# Fitting a nanobody to an AraC effector-binding domain

This site asks a binder to cover nonpolar helical surfaces while accommodating the glutamates and hydrogen-bonding groups scattered among them. Shielding hydrocarbon from water is favorable, but burying a polar group without a partner is costly. The target is an AraC effector-binding domain-containing protein from Bacillota, and the binder is a nanobody that engages it mainly through CDR3. All structures and binding effects here come from computation rather than experiment.

Target sequence: MKFKVETLPNYRLAYVRRVGPYGSANIEVMEKLKKWAREKNLSSIILAIQQDNPETTLPEDCRFDACIVISEDYQIDNSICEGELAGGKYLAYEVKHTAEDIQEAYANIFIDLQMNGYQIDNKPILERYTEEMVNNHYCEICVPIKA

Starting nanobody: QLQLVESGGGLVQAGGSMRLSCAASGTSFILSMGWHRQAPGKQRELVARIDRGNTEYDDSVKGRFTISRDNTKNTVYLQMNSLKVEDTAVYYCAALVFDWYEAVSPLIAYWGQGTQVTVSS

A model of the two together, with the target as the first chain:
């Protein structure tokens, strides 16, 4: 499966958070973020982030963030949460936005890390969406790696 | 949706061996399976994990425990050799699952009910 190595900058984020079991409820969180962005006339990178490792975190404590990247000078109000994403190196998998292609990307992550001599970093995997990606029916799975 | 059923636990003397099995049933795509354990008064900890390309072991069990997977039966096994009293714990099967909900694709952990392993001196 094709991937590229990318260094992400630090991002300032506006986000909507749900605390609770990961699953279909994440749809509502994404829809809330998209609605907020439309109301603010923002078009930027959207990130879906499972902030907590489901294998080590109780389901009721898991945090899912639907995020949009905002500029450093953006005037944010109390209608949304503000946060940051620390920059770093990632393997970026460009995939069709389908169950099958995303599934295959996840299934190959550790194989590709091992074969190419990368080590996964202890940070969340990102699902990244730009307007171009959405319009062309693809997204990116970004896997954090150590420098 | 996924269900995990563990079997094989029980009482064993130190130095002995035991094999745990965990059968997965359901319609979800399983990325990895593994075993965690929780000793009395301790937090749950990873013991062993297996995915498509790798096995991973906690340092305390390396060389004594072996994880394996039978993909035709959707079953994972933990062979535990040279058991020590400190291996006494409830052992939980876990699966990391990819799921799909239109515009979102969460990674979800499923857990078995746990099986008691007791190692006597």
């Amino acid at each position: 499966m094709k991937f590229k190595v990318e260094t992400l900058p630090n991002y300032r984020l506006a986000y909507v958070r749900r605390v609770g079991p990961y699953g279909s409820a994440n749809i509502e969180v994404m829809e809330k973020l998209k609605k907020w962005a439309r109301e603010k006339n923002l078009s930027s990178i959207i990130l879906a982030i499972q902030q907590d490792n489901p294998e080590t975190t109780l389901p009721e404590d898991c945090r899912f963030d639907a995020c949009i990247v905002i500029s450093e000078d953006y005037q944010i109000d109390n209608s949304i949460c503000e946060g940051e994403l620390a920059g770093g190196k990632y393997l970026a998998y460009e995939v069709k936005h389908t169950a099958e292609d995303i599934q295959e990307a996840y299934a190959n992550i550790f194989i590709d890390l091992q074969m190419n001599g990368y080590q996964i970093d202890n940070k969340p995997i990102l699902e990244r969406y730009t307007e171009e990606m959405v319009n062309n029916h693809y997204c990116e799975i970004c896997v954090p790696i150590k420098a | 949706q996924l269900q995990l059923v563990e079997s094989g636990g029980g009482l064993v003397q130190a130095g002995g061996s035991m094999r745990l099995s965990c059968a997965a049933s359901g319609t979800s795509f399983i990325l990895s399976m593994g075993w965690h354990r929780q000793a009395p008064g301790k937090q749950r900890e990873l013991v062993a994990r297996i995915d498509r390309g790798n096995t991973e072991y906690d340092d305390s069990v390396k060389g004594r425990f072996t994880i394996s997977r039978d993909n035709t039966k959707n079953t994972v096994y933990l062979q535990m050799n040279s058991l020590k009293v400190e291996d006494t714990a409830v052992y939980y099967c876990a699966a990391l699952v990819f799921d799909w909900y239109e515009a979102v694709s969460p990674l979800i952990a499923y857990w078995g009910q746990g099986t008691q392993v007791t190692v006597s001196s």

Numbering runs sequentially along each chain, without an antibody scheme. Each variant is made from and compared with the current lead, initially the starting nanobody.

## CDR3 and the surfaces around it

In CDR3, W100 rests against target H97, T98, A99 and I102, while A103 grazes target K34, H97 and Y129. What do W100Y and A103G do together?

Result: Predicted affinity increases, and both substitutions carry forward. Y100 keeps those contacts and adds hydrogen bonds to H97, including its backbone, while G103 remains peripheral. The new bonds may outweigh the loss of binder R52's salt bridge to target E104, but neither substitution can be credited alone.

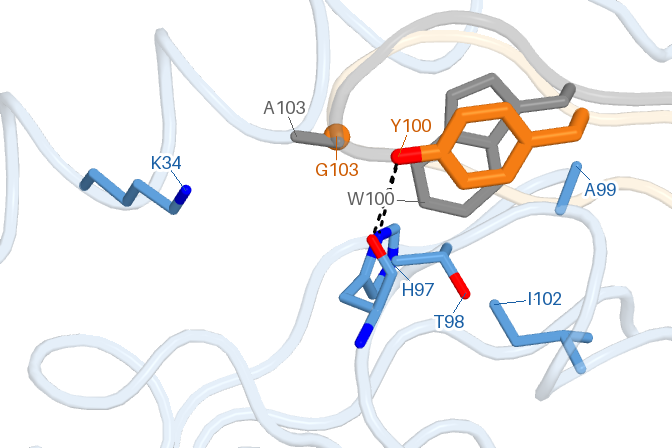
W100Y and A103G near target K34, H97 and I102, with old side chains gray, new ones orange and target residues blue. Throughout, dashed lines are the polar contacts of just the one model drawn; a bond that most other predictions lack is treated as absent in the text.

Binder S105 touches target I102 and hydrogen-bonds to E127 on a target strand. How does S105D fare?

Result: Predicted affinity decreases, so serine stays. Aspartate hydrogen-bonds to target H97 and Y129 but brings its negative charge close to E127, and repulsion probably outweighs those bonds.

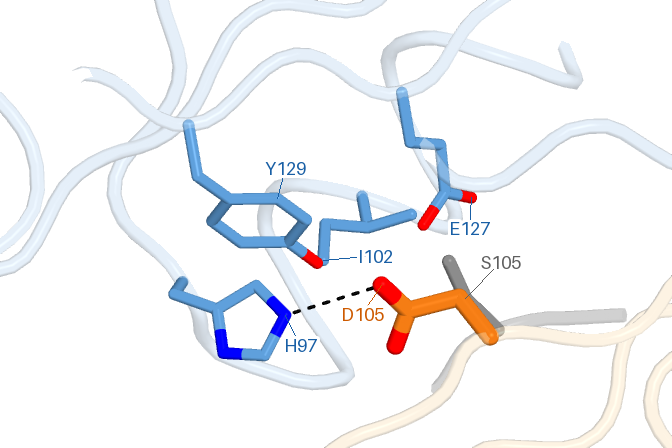
S105D among target H97, I102, E127 and Y129.

Binder V104 lies against target helix residues N26 and I27. What follows from enlarging it with V104F?

Result: Predicted affinity is about the same, and valine stays. The ring keeps N26 and reaches target A48, Q50 and F64, but the I27 contact and binder S105's bond to target E127 disappear. Gains and losses plausibly cancel.

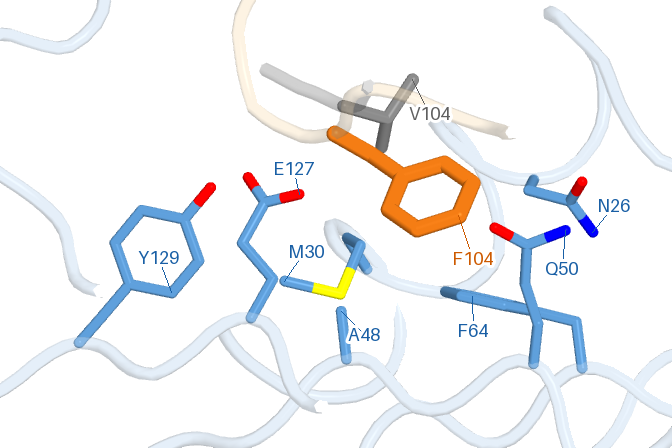
V104F with target N26, A48, Q50, F64 and E127.

Further along CDR3, A109 meets target loop residues P54 and E55. What happens when A109W accompanies V104D, which replaces the valine beside target N26 and I27?

Result: Predicted affinity decreases sharply, and neither is kept. The variant cannot be placed reliably, so its contacts are unknown. A buried charge at 104 or excess bulk at 109 could be responsible.

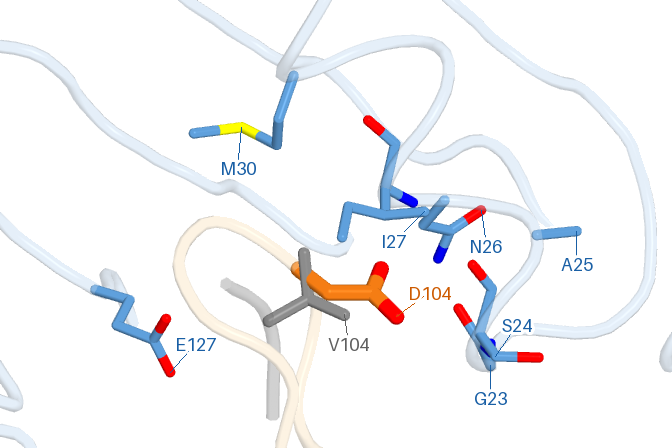
V104D near target N26, I27, M30 and E127.

Binder G103 only brushes target H97 and Y129. Does adding a branched side chain through G103T matter?

Result: The current lead stands, as predicted affinity hardly moves. T103 hydrogen-bonds to Y129 through its backbone, and binder R52 regains its salt bridge to target E104. These contacts do not explain the lack of benefit.

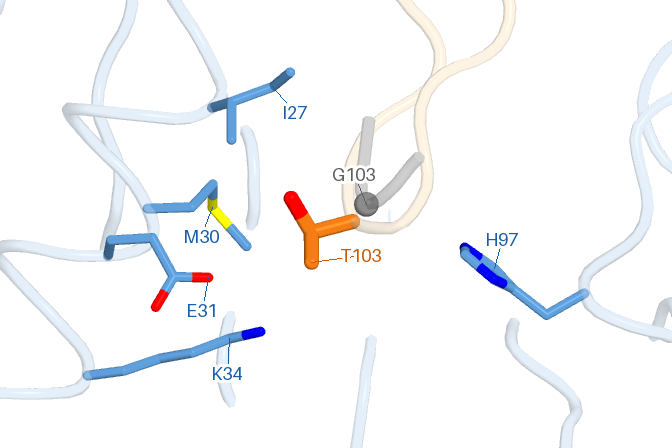
G103T beside target M30, E31, K34 and H97.

Binder D99, also in CDR3, has no consistent target contact. What is the effect of D99L?

Result: A large increase in predicted affinity makes this variant the current lead. L99 merely skims target G23, while binder V104 gains contact with target F64 and binder P106 with target N26. The benefit may be indirect, with the missing charge making the loop easier to bury or position.

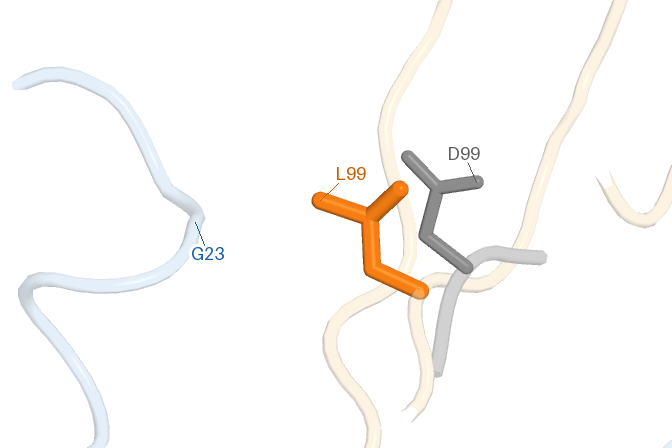
D99L next to target G23.

Binder Y101 covers target G23, S24 and I27 and hydrogen-bonds to the S24 backbone. How does the smaller, polar Y101N compare?

Result: Predicted affinity decreases greatly, and tyrosine stays. N101 still touches S24 and I27 but loses G23 and the hydrogen bond. Binder Y100 and S105 also lose hydrogen bonds, suggesting that the ring helps seat the surrounding loop.

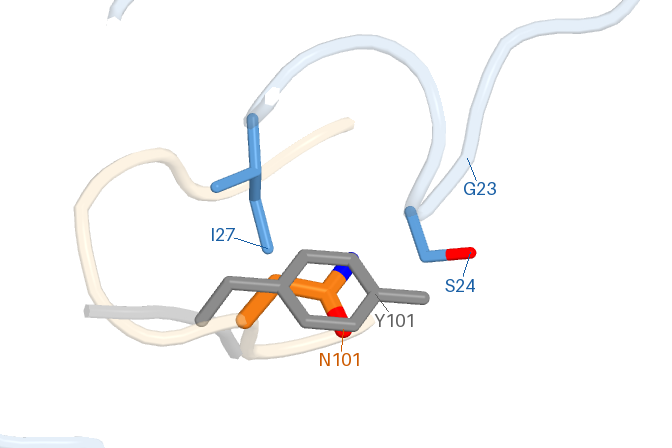
Y101N against target G23, S24 and I27.

## The E55 loop and the helical contacts

Binder A109 sits against target P54 and the acidic E55. What does a positive charge, A109K, do here?

Result: There is a steep decrease in predicted affinity, so alanine remains. No dependable bound arrangement emerges. Lysine may be too long for this spot, though there are no contacts to confirm it.

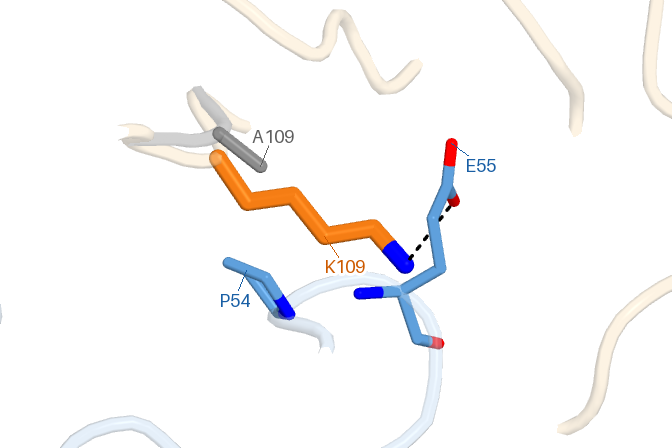
A109K beside target P54 and E55.

Y101F removes the hydroxyl from the ring lying on target G23, S24 and I27, while A109L enlarges the side chain facing target P54 and E55. How does the pair perform?

Result: Predicted affinity decreases sharply, and both are set aside. Each residue keeps its neighbors, but the bond to the S24 backbone disappears and binder W111 leaves E55. Either the missing hydroxyl or crowding by leucine could contribute, and this variant cannot separate them.

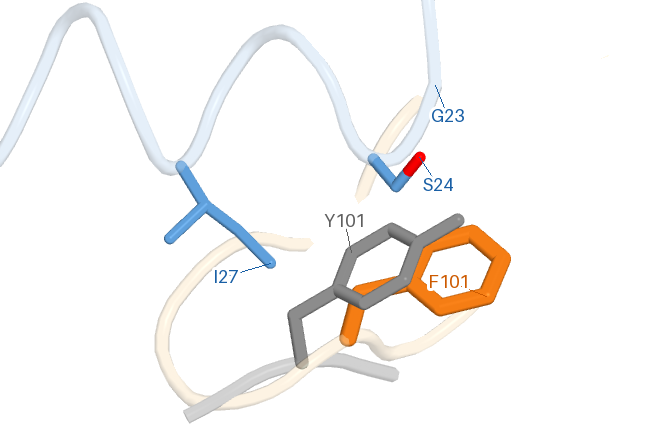
Y101F with target G23, S24 and I27.

In CDR2, R52 forms a salt bridge with target E104 and touches A107 on the same helix. What comes of the nonpolar substitution R52I?

Result: Arginine is retained because predicted affinity decreases. I52 contacts target A107 and I111, but this hydrophobic contact apparently cannot replace the charge pair.

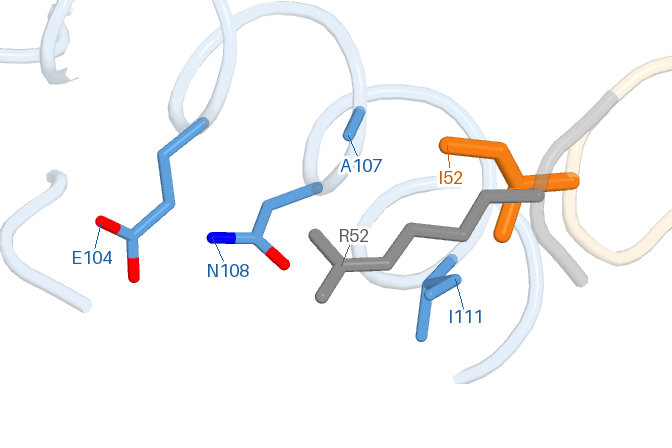
R52I facing target E104, A107, N108 and I111.

## The middle of CDR3

Binder V104 now touches target N26, I27, M30 and F64. Binder L107 leans on target Y106 and bonds through its backbone to target Q50. What do V104F and L107M do together?

Result: Predicted affinity decreases greatly, and neither carries forward. M107 preserves leucine's contacts, while F104 extends to target E127 and binder S105 loses its bond there. V104F alone is neutral on an earlier lead, so the cost may lie in methionine, the combination or the changed background.

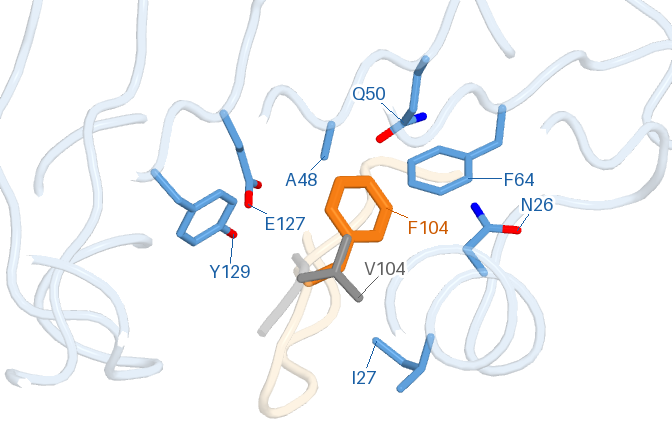
V104F among target N26, A48, Q50, F64 and E127.

The backbone of binder G103 now hydrogen-bonds to target Y129. How does the acidic G103D fare?

Result: Predicted affinity is essentially unchanged, and glycine stays. D103 keeps that bond and forms a salt bridge with target K34, but also approaches target E31. Attraction and repulsion may offset each other.

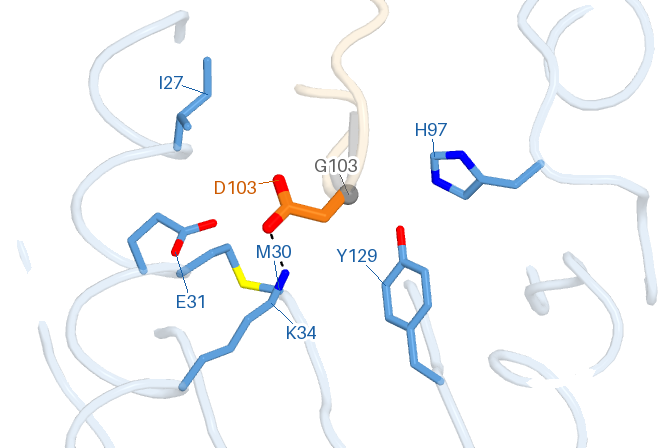
G103D near target E31, K34, H97 and Y129.

Binder P106 contacts target G23 and N26, and its ring constrains the backbone. What does P106A change?

Result: Predicted affinity increases, and this variant becomes the current lead. A106 settles against target Y22 and G23, while the backbones of binder G103 and S105 gain bonds to target H97 and N26, respectively. A freer loop may fit better, even though binder Y100 gives up some contact with H97.

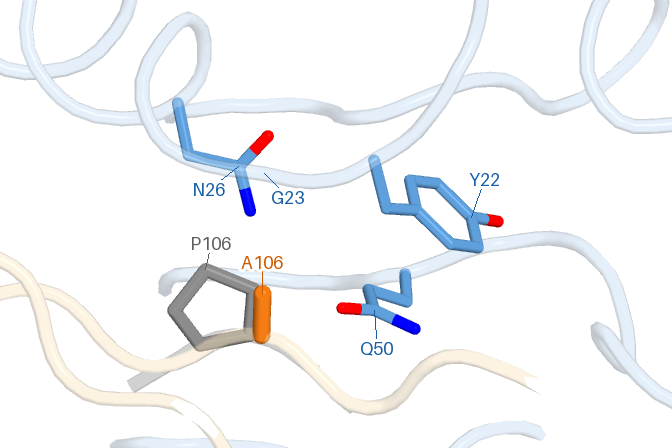
P106A with target Y22, G23, N26 and Q50.

## Around target E55

R49 in CDR2 makes a salt bridge with target E55. What follows when R49E reverses its charge?

Result: The decrease in predicted affinity is large, and arginine stays. E49 lies close to E55, so an attraction has probably become a repulsion.

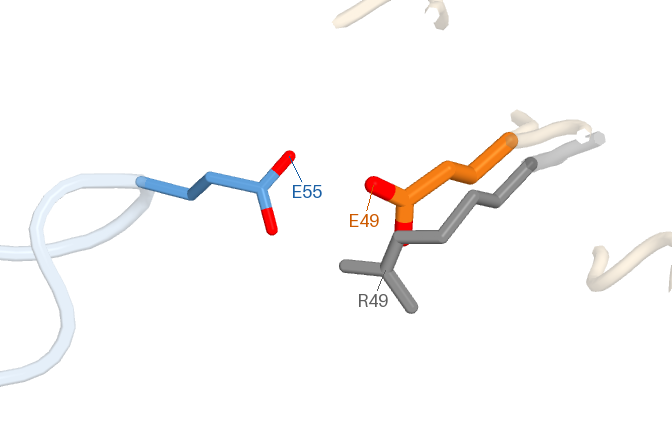
R49E opposite target E55.

Binder A109 still touches target P54 and E55. How does A109K behave now that the current lead carries P106A?

Result: Again predicted affinity decreases sharply, and alanine is kept. This time lysine is modelled with a salt bridge to E55 and a hydrogen bond to its backbone, but binder framework residue W111 loses contact with E55. The same loss accompanies leucine here, suggesting that bulk costs more than charge pairing returns.

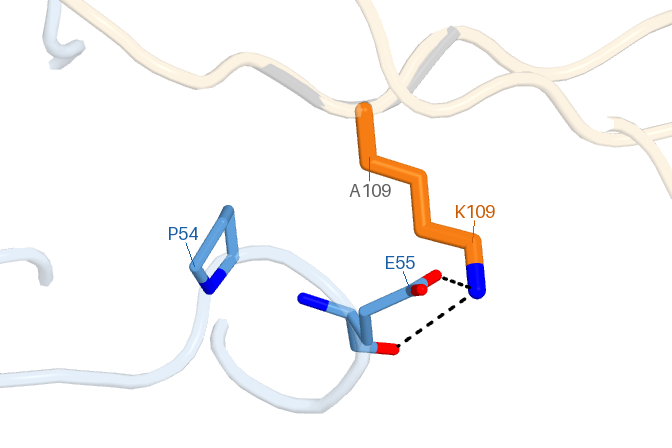
A109K at target P54 and E55.

## The aromatic residues of CDR3

Binder Y101 lies on target G23, S24 and I27, with no hydrogen bond to S24 in the current lead. What does Y101F do alone?

Result: Predicted affinity holds roughly steady, and tyrosine remains. Phenylalanine makes the same contacts, so the ring appears to matter more than the hydroxyl. This points to A109L as the likelier problem in the earlier pair, although the backgrounds differ.

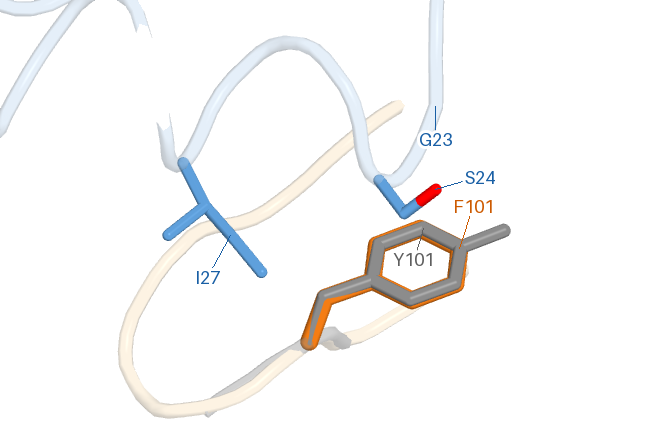
Y101F alongside target G23, S24 and I27.

Binder F98 spans target helix residues A99, I102, Q103 and Y106. What is the consequence of F98D?

Result: Predicted affinity decreases steeply, so phenylalanine stays. D98 touches Q103 and Y106 and bonds to Q103 through its backbone, but loses A99 and I102. A short, charged group probably suits this largely nonpolar patch poorly.

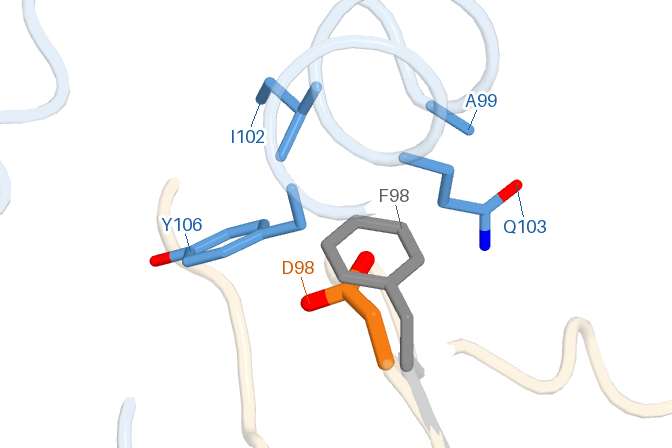
F98D against target A99, I102, Q103 and Y106.

Binder Y100 rests on target T98, A99 and I102 and bonds to the backbone of target H97. What happens when Y100G removes the side chain?

Result: Predicted affinity decreases, and tyrosine is kept. G100 makes only a backbone bond to target Q103. The nanobody shifts, and F29 and L31 in CDR1 lose contacts along that helix, suggesting that the ring helps set its orientation.

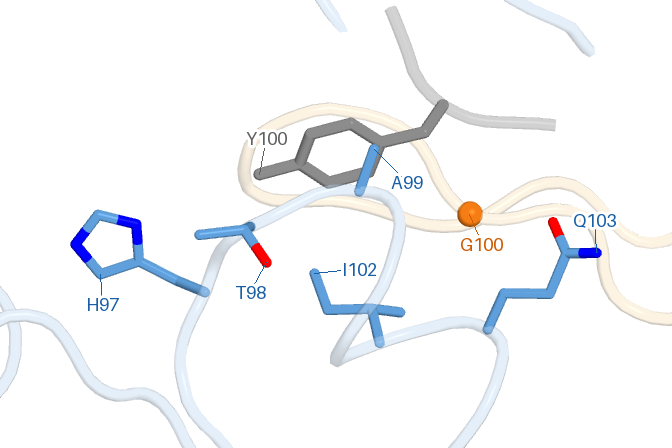
Y100G near target H97, T98, A99, I102 and Q103.

## The whole interface

The best design carries D99L, W100Y, A103G and P106A. Its predicted affinity is far higher than that of the starting nanobody, and its interface is modelled with confidence.

Final nanobody: QLQLVESGGGLVQAGGSMRLSCAASGTSFILSMGWHRQAPGKQRELVARIDRGNTEYDDSVKGRFTISRDNTKNTVYLQMNSLKVEDTAVYYCAALVFLYYEGVSALIAYWGQGTQVTVSS

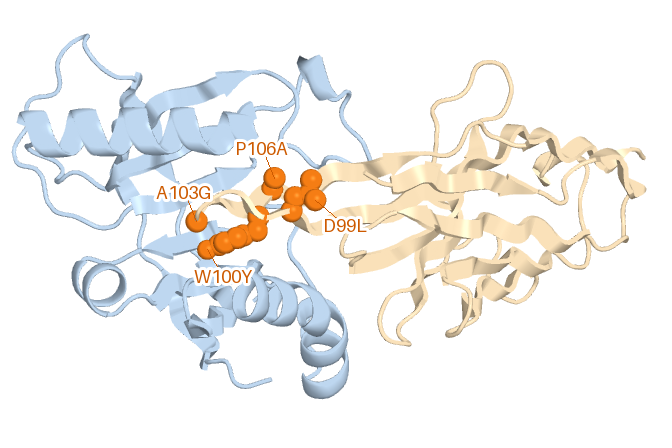
The final complex, with the target pale blue, the binder pale orange and side chains that differ from the start as orange spheres.

The predictions favor an aromatic core in CDR3, with F98 and Y100 against the target helix around I102, and tyrosine or phenylalanine at 101 over target G23, S24 and I27. In CDR2, they favor arginines at 49 and 52 to pair with target E55 and E104.

Elsewhere in the binder, they prefer leucine to aspartate at 99, alanine to proline at 106, and neutral serine at 105 beside target E127. Valine suffices at 104, nothing argues for replacing L107, and 103 accepts glycine, threonine or aspartate. They disfavor stripping away the aromatic rings, placing acids against target E55 or E127, and enlarging binder A109, even when a larger side chain offers a salt bridge.